# Mutating a helical minibinder against an Embleya anti-sigma factor antagonist

A histidine stands out on the target surface in question, a polar ring on a helix with leucines for neighbours. It belongs to an anti-sigma factor antagonist from Embleya, and the sequence used may be just one domain of that protein.

Target: MSSRRPHTRRPAPAATARRPGRRHRETATHLRVRVTPYGDRLLVRVSGEIDIDSAPLLRSALDTALDHGAPRVDVDMRGVTFCDSTALHVLLRARTKAAQSRVGLALAPGDRVRRILAITNTAHLFAPLAVPLRP

Starting binder, 71 residues: NEDLRESANIIFEFYELYIDNKFKDKKEIKKVFKEKKKEIKEIAKKNPEYPEEFKEIIRMFDSLYKKIMKQ

Predicted structure:
Amino acid sequence: MSSRRPHTRRPAPAATARRPGRRHRETATHLRVRVTPYGDRLLVRVSGEIDIDSAPLLRSALDTALDHGAPRVDVDMRGVTFCDSTALHVLLRARTKAAQSRVGLALAPGDRVRRILAITNTAHLFAPLAVPLRP
Amino acid sequence: NEDLRESANIIFEFYELYIDNKFKDKKEIKKVFKEKKKEIKEIAKKNPEYPEEFKEIIRMFDSLYKKIMKQ
């Protein structure tokens, strides 16, 4: 019983492909950050795992978005499947930078990030990003 | 509760020192970690109504420390 795809293996890695199997703690293999404009804002969508290896990627993406010149950056973290104290660190730093740059920052934390914000009593520091609950 | 946020700030400041290369060596990292973890434990003693939250904060700090020391 085959999968019915005639040749489903990729013949060569694409420029956008991330390869599992690299040394885990020295790569950001499980975090994706996408930045897209919408209206006069930027949307930063975050998915995957935030830890000591991937936090610099998120920090750099947020720094770039906040320096872009848009009056507001919206951060959607509902796709985060794991996070630790490095996520809190990146978010608190982004809040300070947004205030210094006079850029609005709003956050949809999702379950994993919301939990860290709740146990540390820091959720009120972030403006909520209104997101649809279901389609 | 401001003490939960203060405990998180202790972790934040510790990680800032690490990413800014302010520690001389791993011996200093261990010393400062132990000092800061003790501070969080003292804060937790003053807040017996939040035992699970402080337990999780300390677990997060332990996990961060372990990852730093593996670098």

All structures here were computed, and every change in binding is a model's prediction rather than a measurement.

The binder started out using its first and third helices. On helix 1, Phe12, Tyr15 and Glu16 gathered around that histidine, the target's His89, while the N-terminal end lay against target Thr120 and Asn121. Helix 3 ran from target Ile119 and Ile116 to Ile52.

## Step 1: Ile68Asn

The binder was changed by Ile68Asn, and predicted binding suffered badly. Ile68, late in helix 3, had only grazed target Ile52, yet with Asn there the model could not place the binder confidently. So light a contact hardly explains the loss. A polar amide may have been a poor neighbour for Ile52, or may have unsettled the binder's own packing.

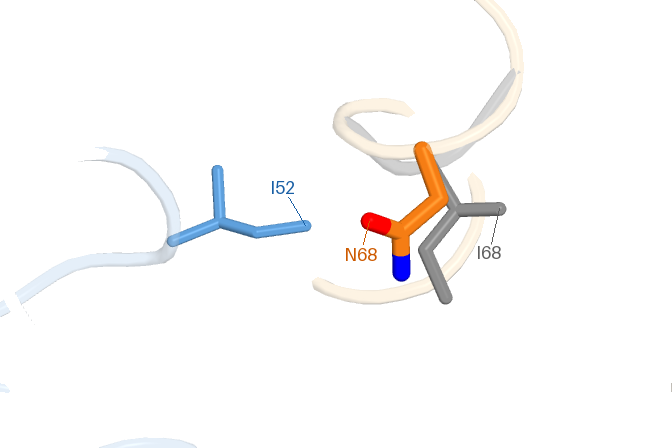
Ile68Asn overlaid on the earlier pose near target Ile52, with the old side chain gray, the new one orange and target residues blue. Each close-up shows one of several predicted models, with close polar atoms joined by dashes; the text follows the consensus of the predictions, so the two can differ.

## Step 2: Tyr15His + Glu16Lys + Glu53Gln + Glu56Tyr

With Tyr15His + Glu16Lys + Glu53Gln + Glu56Tyr, the binder was expected to engage the target far less well. Tyr15 had packed against target Ile52, Thr86 and His89, Glu16 had hydrogen-bonded to His89, and both helix 3 glutamates had rested on Ile119. No reliable pose remained. A smaller ring at 15 and a reversed charge at 16 plausibly disturbed the His89 patch, but the blame could not be divided.

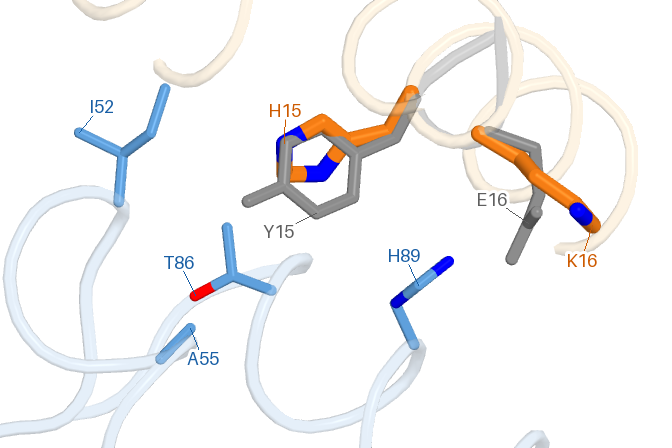
Tyr15His and Glu16Lys overlaid on the earlier pose, with target Ile52, Ala55, Thr86 and His89.

## Step 3: Leu4Gln + Arg5Leu + Ile19Leu + Gln71Lys

When Leu4Gln + Arg5Leu + Ile19Leu + Gln71Lys was introduced, the complex was predicted to be tighter. Gln4 kept leucine's packing on target Thr120 and Asn121 and added a hydrogen bond to the Ile119 backbone. Leu5 gave up arginine's contacts with Thr122 and His124 but retained the backbone bond to Thr120. Position 19 still only brushed the target.

At the C-terminus, Lys71 packed on target Ile52 and formed a salt bridge with Asp53, both of which Gln71 had scarcely reached. Binder Ile57 also picked up Ile119. The new polar contacts at either end were plausible contributors, though neither was tested alone. This became the best design so far.

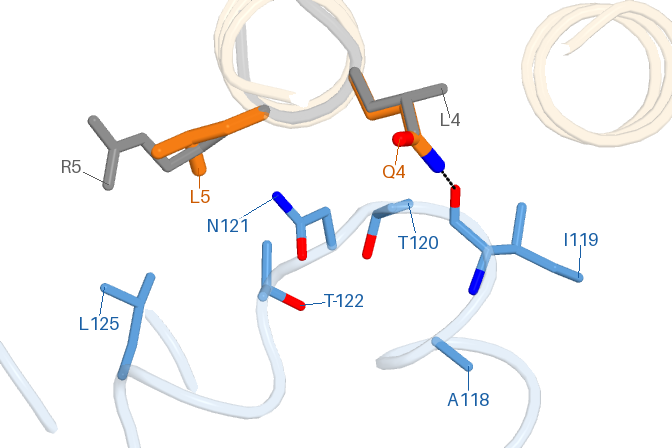
Arg5Leu and Leu4Gln beside target residues Ala118 to Thr122 and Leu125, with the old binder overlaid on the new pose.

## Step 4: Glu2Lys + Leu5Pro + Asn21Glu + Glu53Val

Glu2Lys + Leu5Pro + Asn21Glu + Glu53Val strongly disfavored binding in the model. Pro5 packed on target Asn121 and Thr122, but the backbone hydrogen bond to Thr120 vanished. Proline has no amide hydrogen to donate and can distort a helix, which made it a natural suspect. Lys2 lost a faint contact with Asn121, loop position 21 stayed clear of the target, and Val53 remained marginal against Ile119.

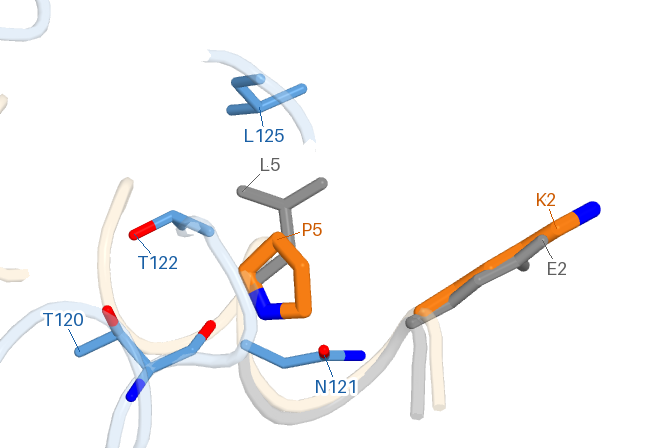
Leu5Pro and Glu2Lys, with target Thr120, Asn121, Thr122 and Leu125.

## Step 5: Gln4Met + Glu16Met + Tyr18Leu + Ile68Thr

Gln4Met + Glu16Met + Tyr18Leu + Ile68Thr left a much weaker predicted binder, with no dependable pose. Methionine could not be expected to replace the hydrogen bonds from Gln4 to target Ile119 or from Glu16 to His89. Tyr18 and Ile68, both at the fringe of target Ile52, also shrank. Any of these could have mattered.

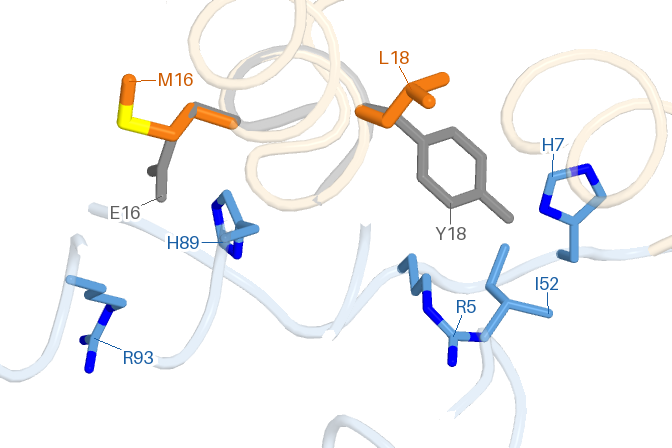
Glu16Met and Tyr18Leu overlaid on the earlier pose, with the target's Arg5, His7, Ile52, His89 and Arg93.

## Step 6: Phe12Leu + Tyr15Lys + Glu53Gln + Ile57Thr

The binder received Phe12Leu + Tyr15Lys + Glu53Gln + Ile57Thr, and computed binding fell sharply. Phe12 had covered target His89, Leu92 and Arg93, Tyr15 had spanned Ile52, Thr86 and His89, and Ile57 had packed on Ile119 and Thr120. Glu53 had been peripheral. The variant found no convincing placement, perhaps because it lost both rings and some hydrophobic bulk together.

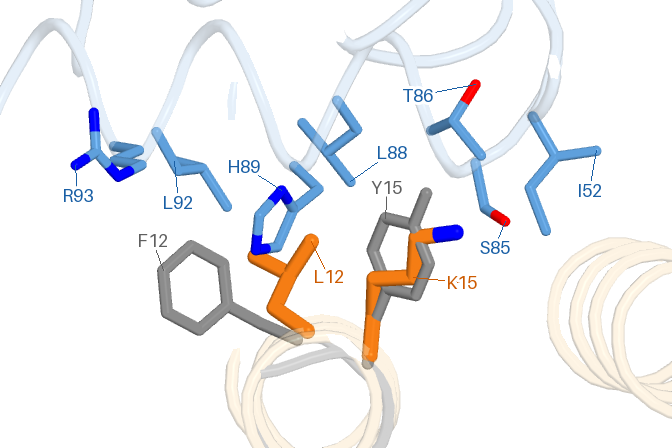
Phe12Leu and Tyr15Lys overlaid on the earlier pose, with target residues including Ile52, Thr86, His89 and Leu92.

## Step 7: Gln4Leu + Leu19His

Once the binder took on Gln4Leu + Leu19His, its predicted engagement was severely impaired and its pose became uncertain. Leucine removed the side chain that had hydrogen-bonded to target Ile119, but the starting design had docked with Leu4, so that seemed an incomplete explanation. Leu19 had only skimmed target Arg59 and His89, and a polar ring there may have added to the damage.

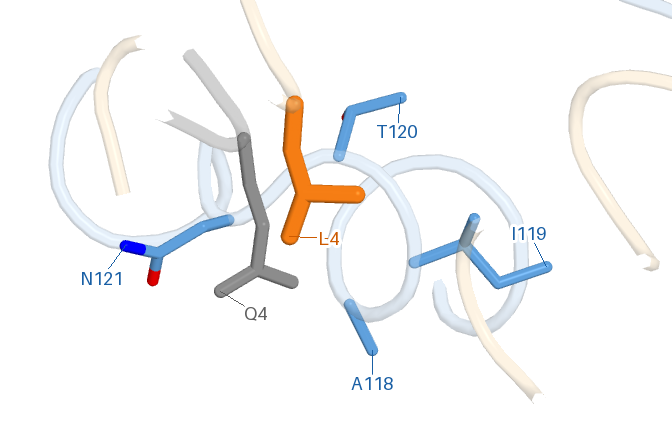
Gln4Leu, with target Ala118, Ile119, Thr120 and Asn121.

## Step 8: Glu53Lys

When Glu53Lys was introduced, the modelled complex was much weaker. Glu53, on binder helix 3, had made only glancing contact with target Ile119, and Lys53 was similarly distant from Ala118 and Ile119. These contacts did not account for the result. The charge reversal might have been unwelcome near the helix carrying target Arg115, but no direct repulsion was seen.

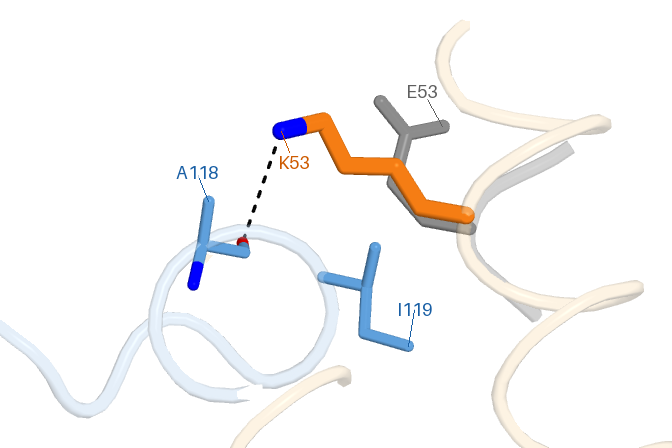
Glu53Lys, with target Ala118 and Ile119.

## Step 9: Gln4Arg

Gln4Arg, near the start of helix 1, favored predicted binding. Arg4 preserved the packing on target Thr120 and Asn121 and the hydrogen bond to the Ile119 backbone, and it also reached the backbone of Ala118. Binder Glu53 settled onto Ile119 as well.

Those target residues sit at the C-terminal end of a helix, where carbonyl oxygens lack their usual partners. A long, positive side chain with several hydrogen-bond donors suits such a spot, which probably explains the gain. Arg4 was carried forward in the best design so far.

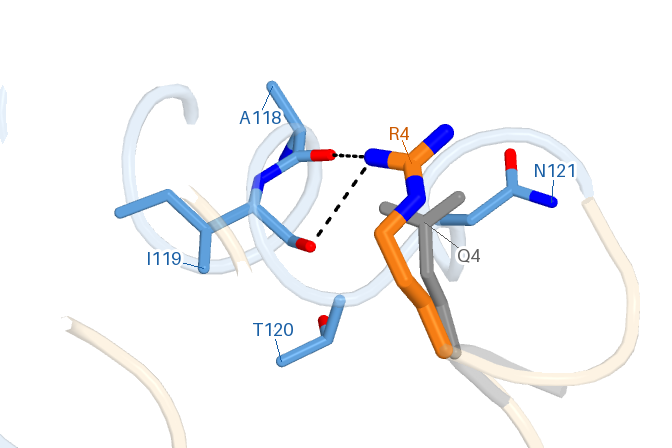
Gln4Arg, with target Ala118, Ile119, Thr120 and Asn121.

## Step 10: Leu5Thr

Leu5Thr left the binder about equally good in the prediction. Thr5 kept the backbone bond to target Thr120 and added hydrogen bonds to Thr120 and Asn121. Such bonds near the surface may only repay the cost of displacing water. The main chain seemed to matter more here than the side chain, and Leu5 stayed.

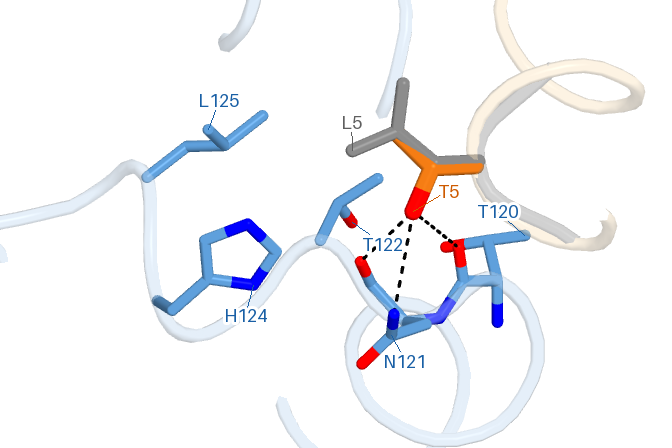
Leu5Thr, with target Thr120, Asn121, Thr122, His124 and Leu125.

## Step 11: Met60Trp

The binder was changed by Met60Trp, with essentially no net effect on computed binding. Met60, midway along helix 3, had packed on target Ile116, and the indole extended this to Ser85, Ile119 and Thr120. Binder Phe12 gained Ser85 and Leu88 but lost Leu92, and Tyr18 gained Ile52. Meanwhile, binder Leu5 and Ala8 lost their hold on Thr120. The bulkier residue apparently traded contacts on one helix for contacts on the other, and it was not kept.

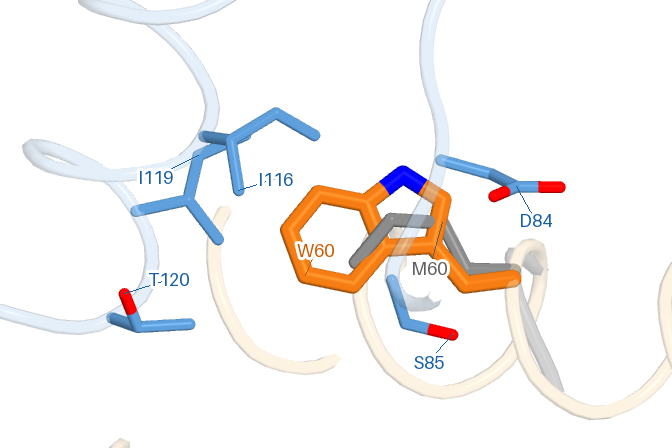
Met60Trp with target Asp84, Ser85, Ile116, Ile119 and Thr120, the old binder overlaid on the new pose.

## Step 12: Leu5Gln + Ala8Asn + Ile57His + Lys67Met

With Leu5Gln + Ala8Asn + Ile57His + Lys67Met, engagement was expected to be far poorer, and no trustworthy pose emerged. Binder Leu5, Ala8 and Ile57 had all met target Thr120, so larger polar groups at 8 and 57 may have crowded it. Lys67 had packed on target Ile52 and formed a salt bridge with Asp84, which methionine could not do. The individual effects remained unresolved.

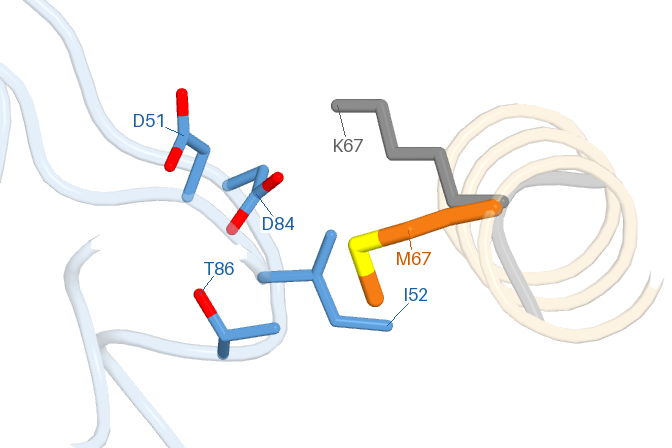
Lys67Met overlaid on the earlier pose, with target Asp51, Ile52, Asp84 and Thr86.

## Step 13: Leu64Met

When Leu64Met was introduced, the predicted complex was hardly different. Leu64, on helix 3, had sat just at the edge of target Ile52, Ser85 and Thr86, whereas the more flexible Met64 packed on Ile52. Binder Tyr15 gained a hydrogen bond to the Ile52 backbone, and Phe12 shifted from Arg93 toward Ser85 and Leu88. Packing of Ala8 on Thr120 and of Glu16 on His89 was lost. The changes seemed to cancel, and Leu64 stayed.

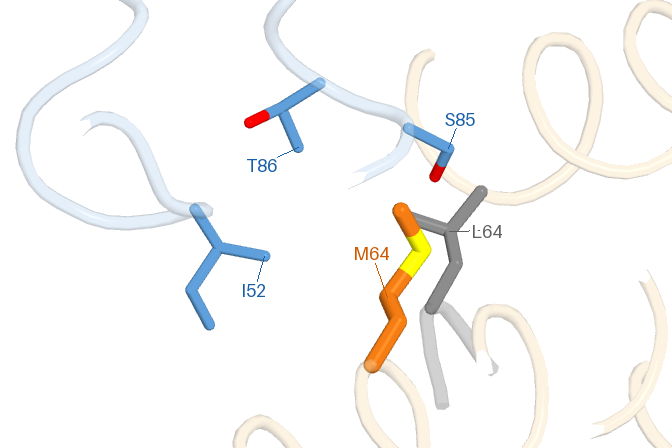
Leu64Met, with target Ile52, Ser85 and Thr86.

## Step 14: Tyr15Phe + Glu53Asp + Leu64Phe + Lys67Leu

Tyr15Phe + Glu53Asp + Leu64Phe + Lys67Leu heavily disfavored modelled binding, leaving the pose undetermined. Position 15 lost its hydroxyl beside target Ile52, Thr86 and His89, and position 64 put a rigid ring close by. Asp53 offered less reach toward target Ile119, and Leu67 could not pair with Asp84. Crowding and the lost salt bridge were both plausible causes.

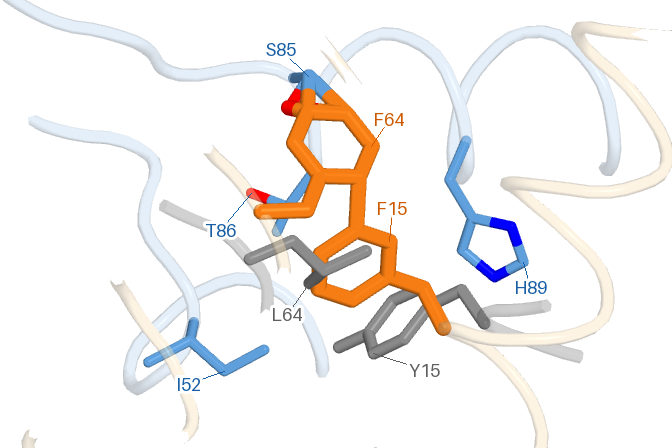
Tyr15Phe and Leu64Phe, with target Ile52, Ser85, Thr86 and His89.

## Step 15: Glu2Arg + Arg4Trp + Glu16Arg + Leu64Phe

Glu2Arg + Arg4Trp + Glu16Arg + Leu64Phe made the binder far weaker in the prediction and moved it to a different pose. Trp4 lay on target Thr64 and His68, away from the helix end that Arg4 had bonded. Arg16 left His89 for target Leu31 and Arg32, placing like charges together. Arg2 grazed target Pro37, and Phe64 had no stable contact. The new contacts probably reflected loss of the original site more than discovery of a useful one.

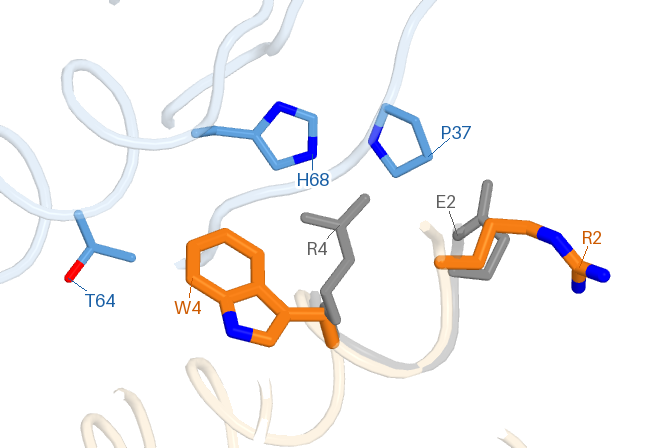
Arg4Trp and Glu2Arg with target Pro37, Thr64 and His68, the old binder overlaid on the new pose.

## Step 16: Ser63Tyr + Lys70Ala

The binder was changed by Ser63Tyr + Lys70Ala, and predicted binding improved. Neither helix 3 position had made lasting contact with the target. Ala70 still made none, but Tyr63 reached a target loop and packed on Phe82 and Asp84. That extra surface was the likelier source of the gain, although the mutations were not separated.

Binder Phe12 gained target Ser85 and Leu88, and Tyr18 gained Ile52. Contacts from Phe12 to Arg93 and from Glu53 to Ile119 lapsed, as did the salt bridge from Lys67 to Asp84. Both mutations were kept.

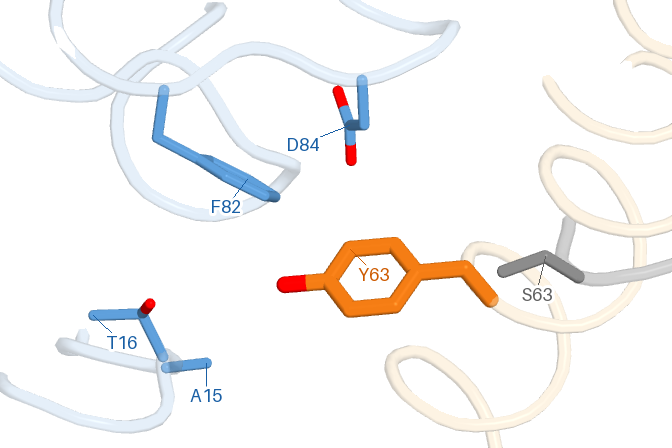
Ser63Tyr, with target Ala15, Thr16, Phe82 and Asp84.

## What this target wants from a binder

The best design overall came from step 16 and carried Leu4Arg + Arg5Leu + Ile19Leu + Ser63Tyr + Lys70Ala + Gln71Lys. Its interface was modelled confidently, and its predicted binding was far better than at the start.

Final binder: NEDRLESANIIFEFYELYLDNKFKDKKEIKKVFKEKKKEIKEIAKKNPEYPEEFKEIIRMFDYLYKKIMAK

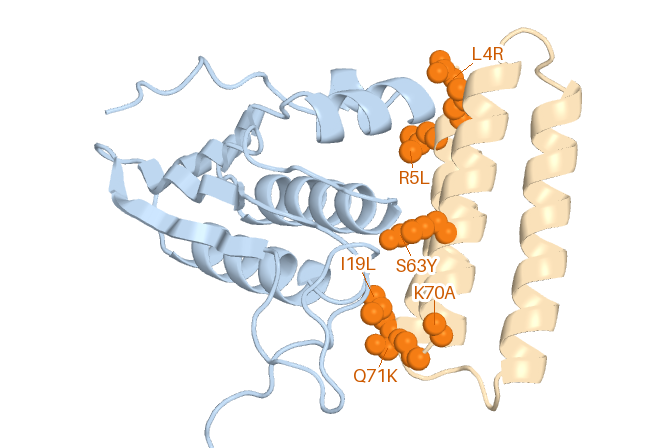
The final complex, with the target pale blue, the binder pale orange and side chains that differ from the start as orange spheres.

On helix 1, the predictions favored a long hydrogen-bond donor at position 4, with arginine capping the backbone of target Ala118 and Ile119. Position 5 accepted leucine or threonine, both keeping the backbone bond to Thr120, and a small Ala8 sat alongside. Aromatic Phe12 and Tyr15, with hydrogen-bonding Glu16, surrounded target His89, though none of them was mutated alone.

On helix 3, the favored design placed hydrophobic Ile57 on target Ile119, Met60 on Ser85 and Ile116, and aromatic Tyr63 on Phe82. Binder Tyr15, Tyr18, Lys67 and Ile68 shared target Ile52. Complementary charges completed the interface, pairing binder Glu56 with target Arg115, Lys67 with Asp51 and Lys71 with Asp53.

The clearest things to avoid, according to the predictions, were asparagine at binder position 68 and lysine at 53, each costly alone despite scant contact. Proline at 5, phenylalanine at 64 and replacements at 12, 15 or 16 were suspect, but only ever appeared in combinations. Extra contacts from Thr5, Trp60 or Met64 brought no predicted advantage.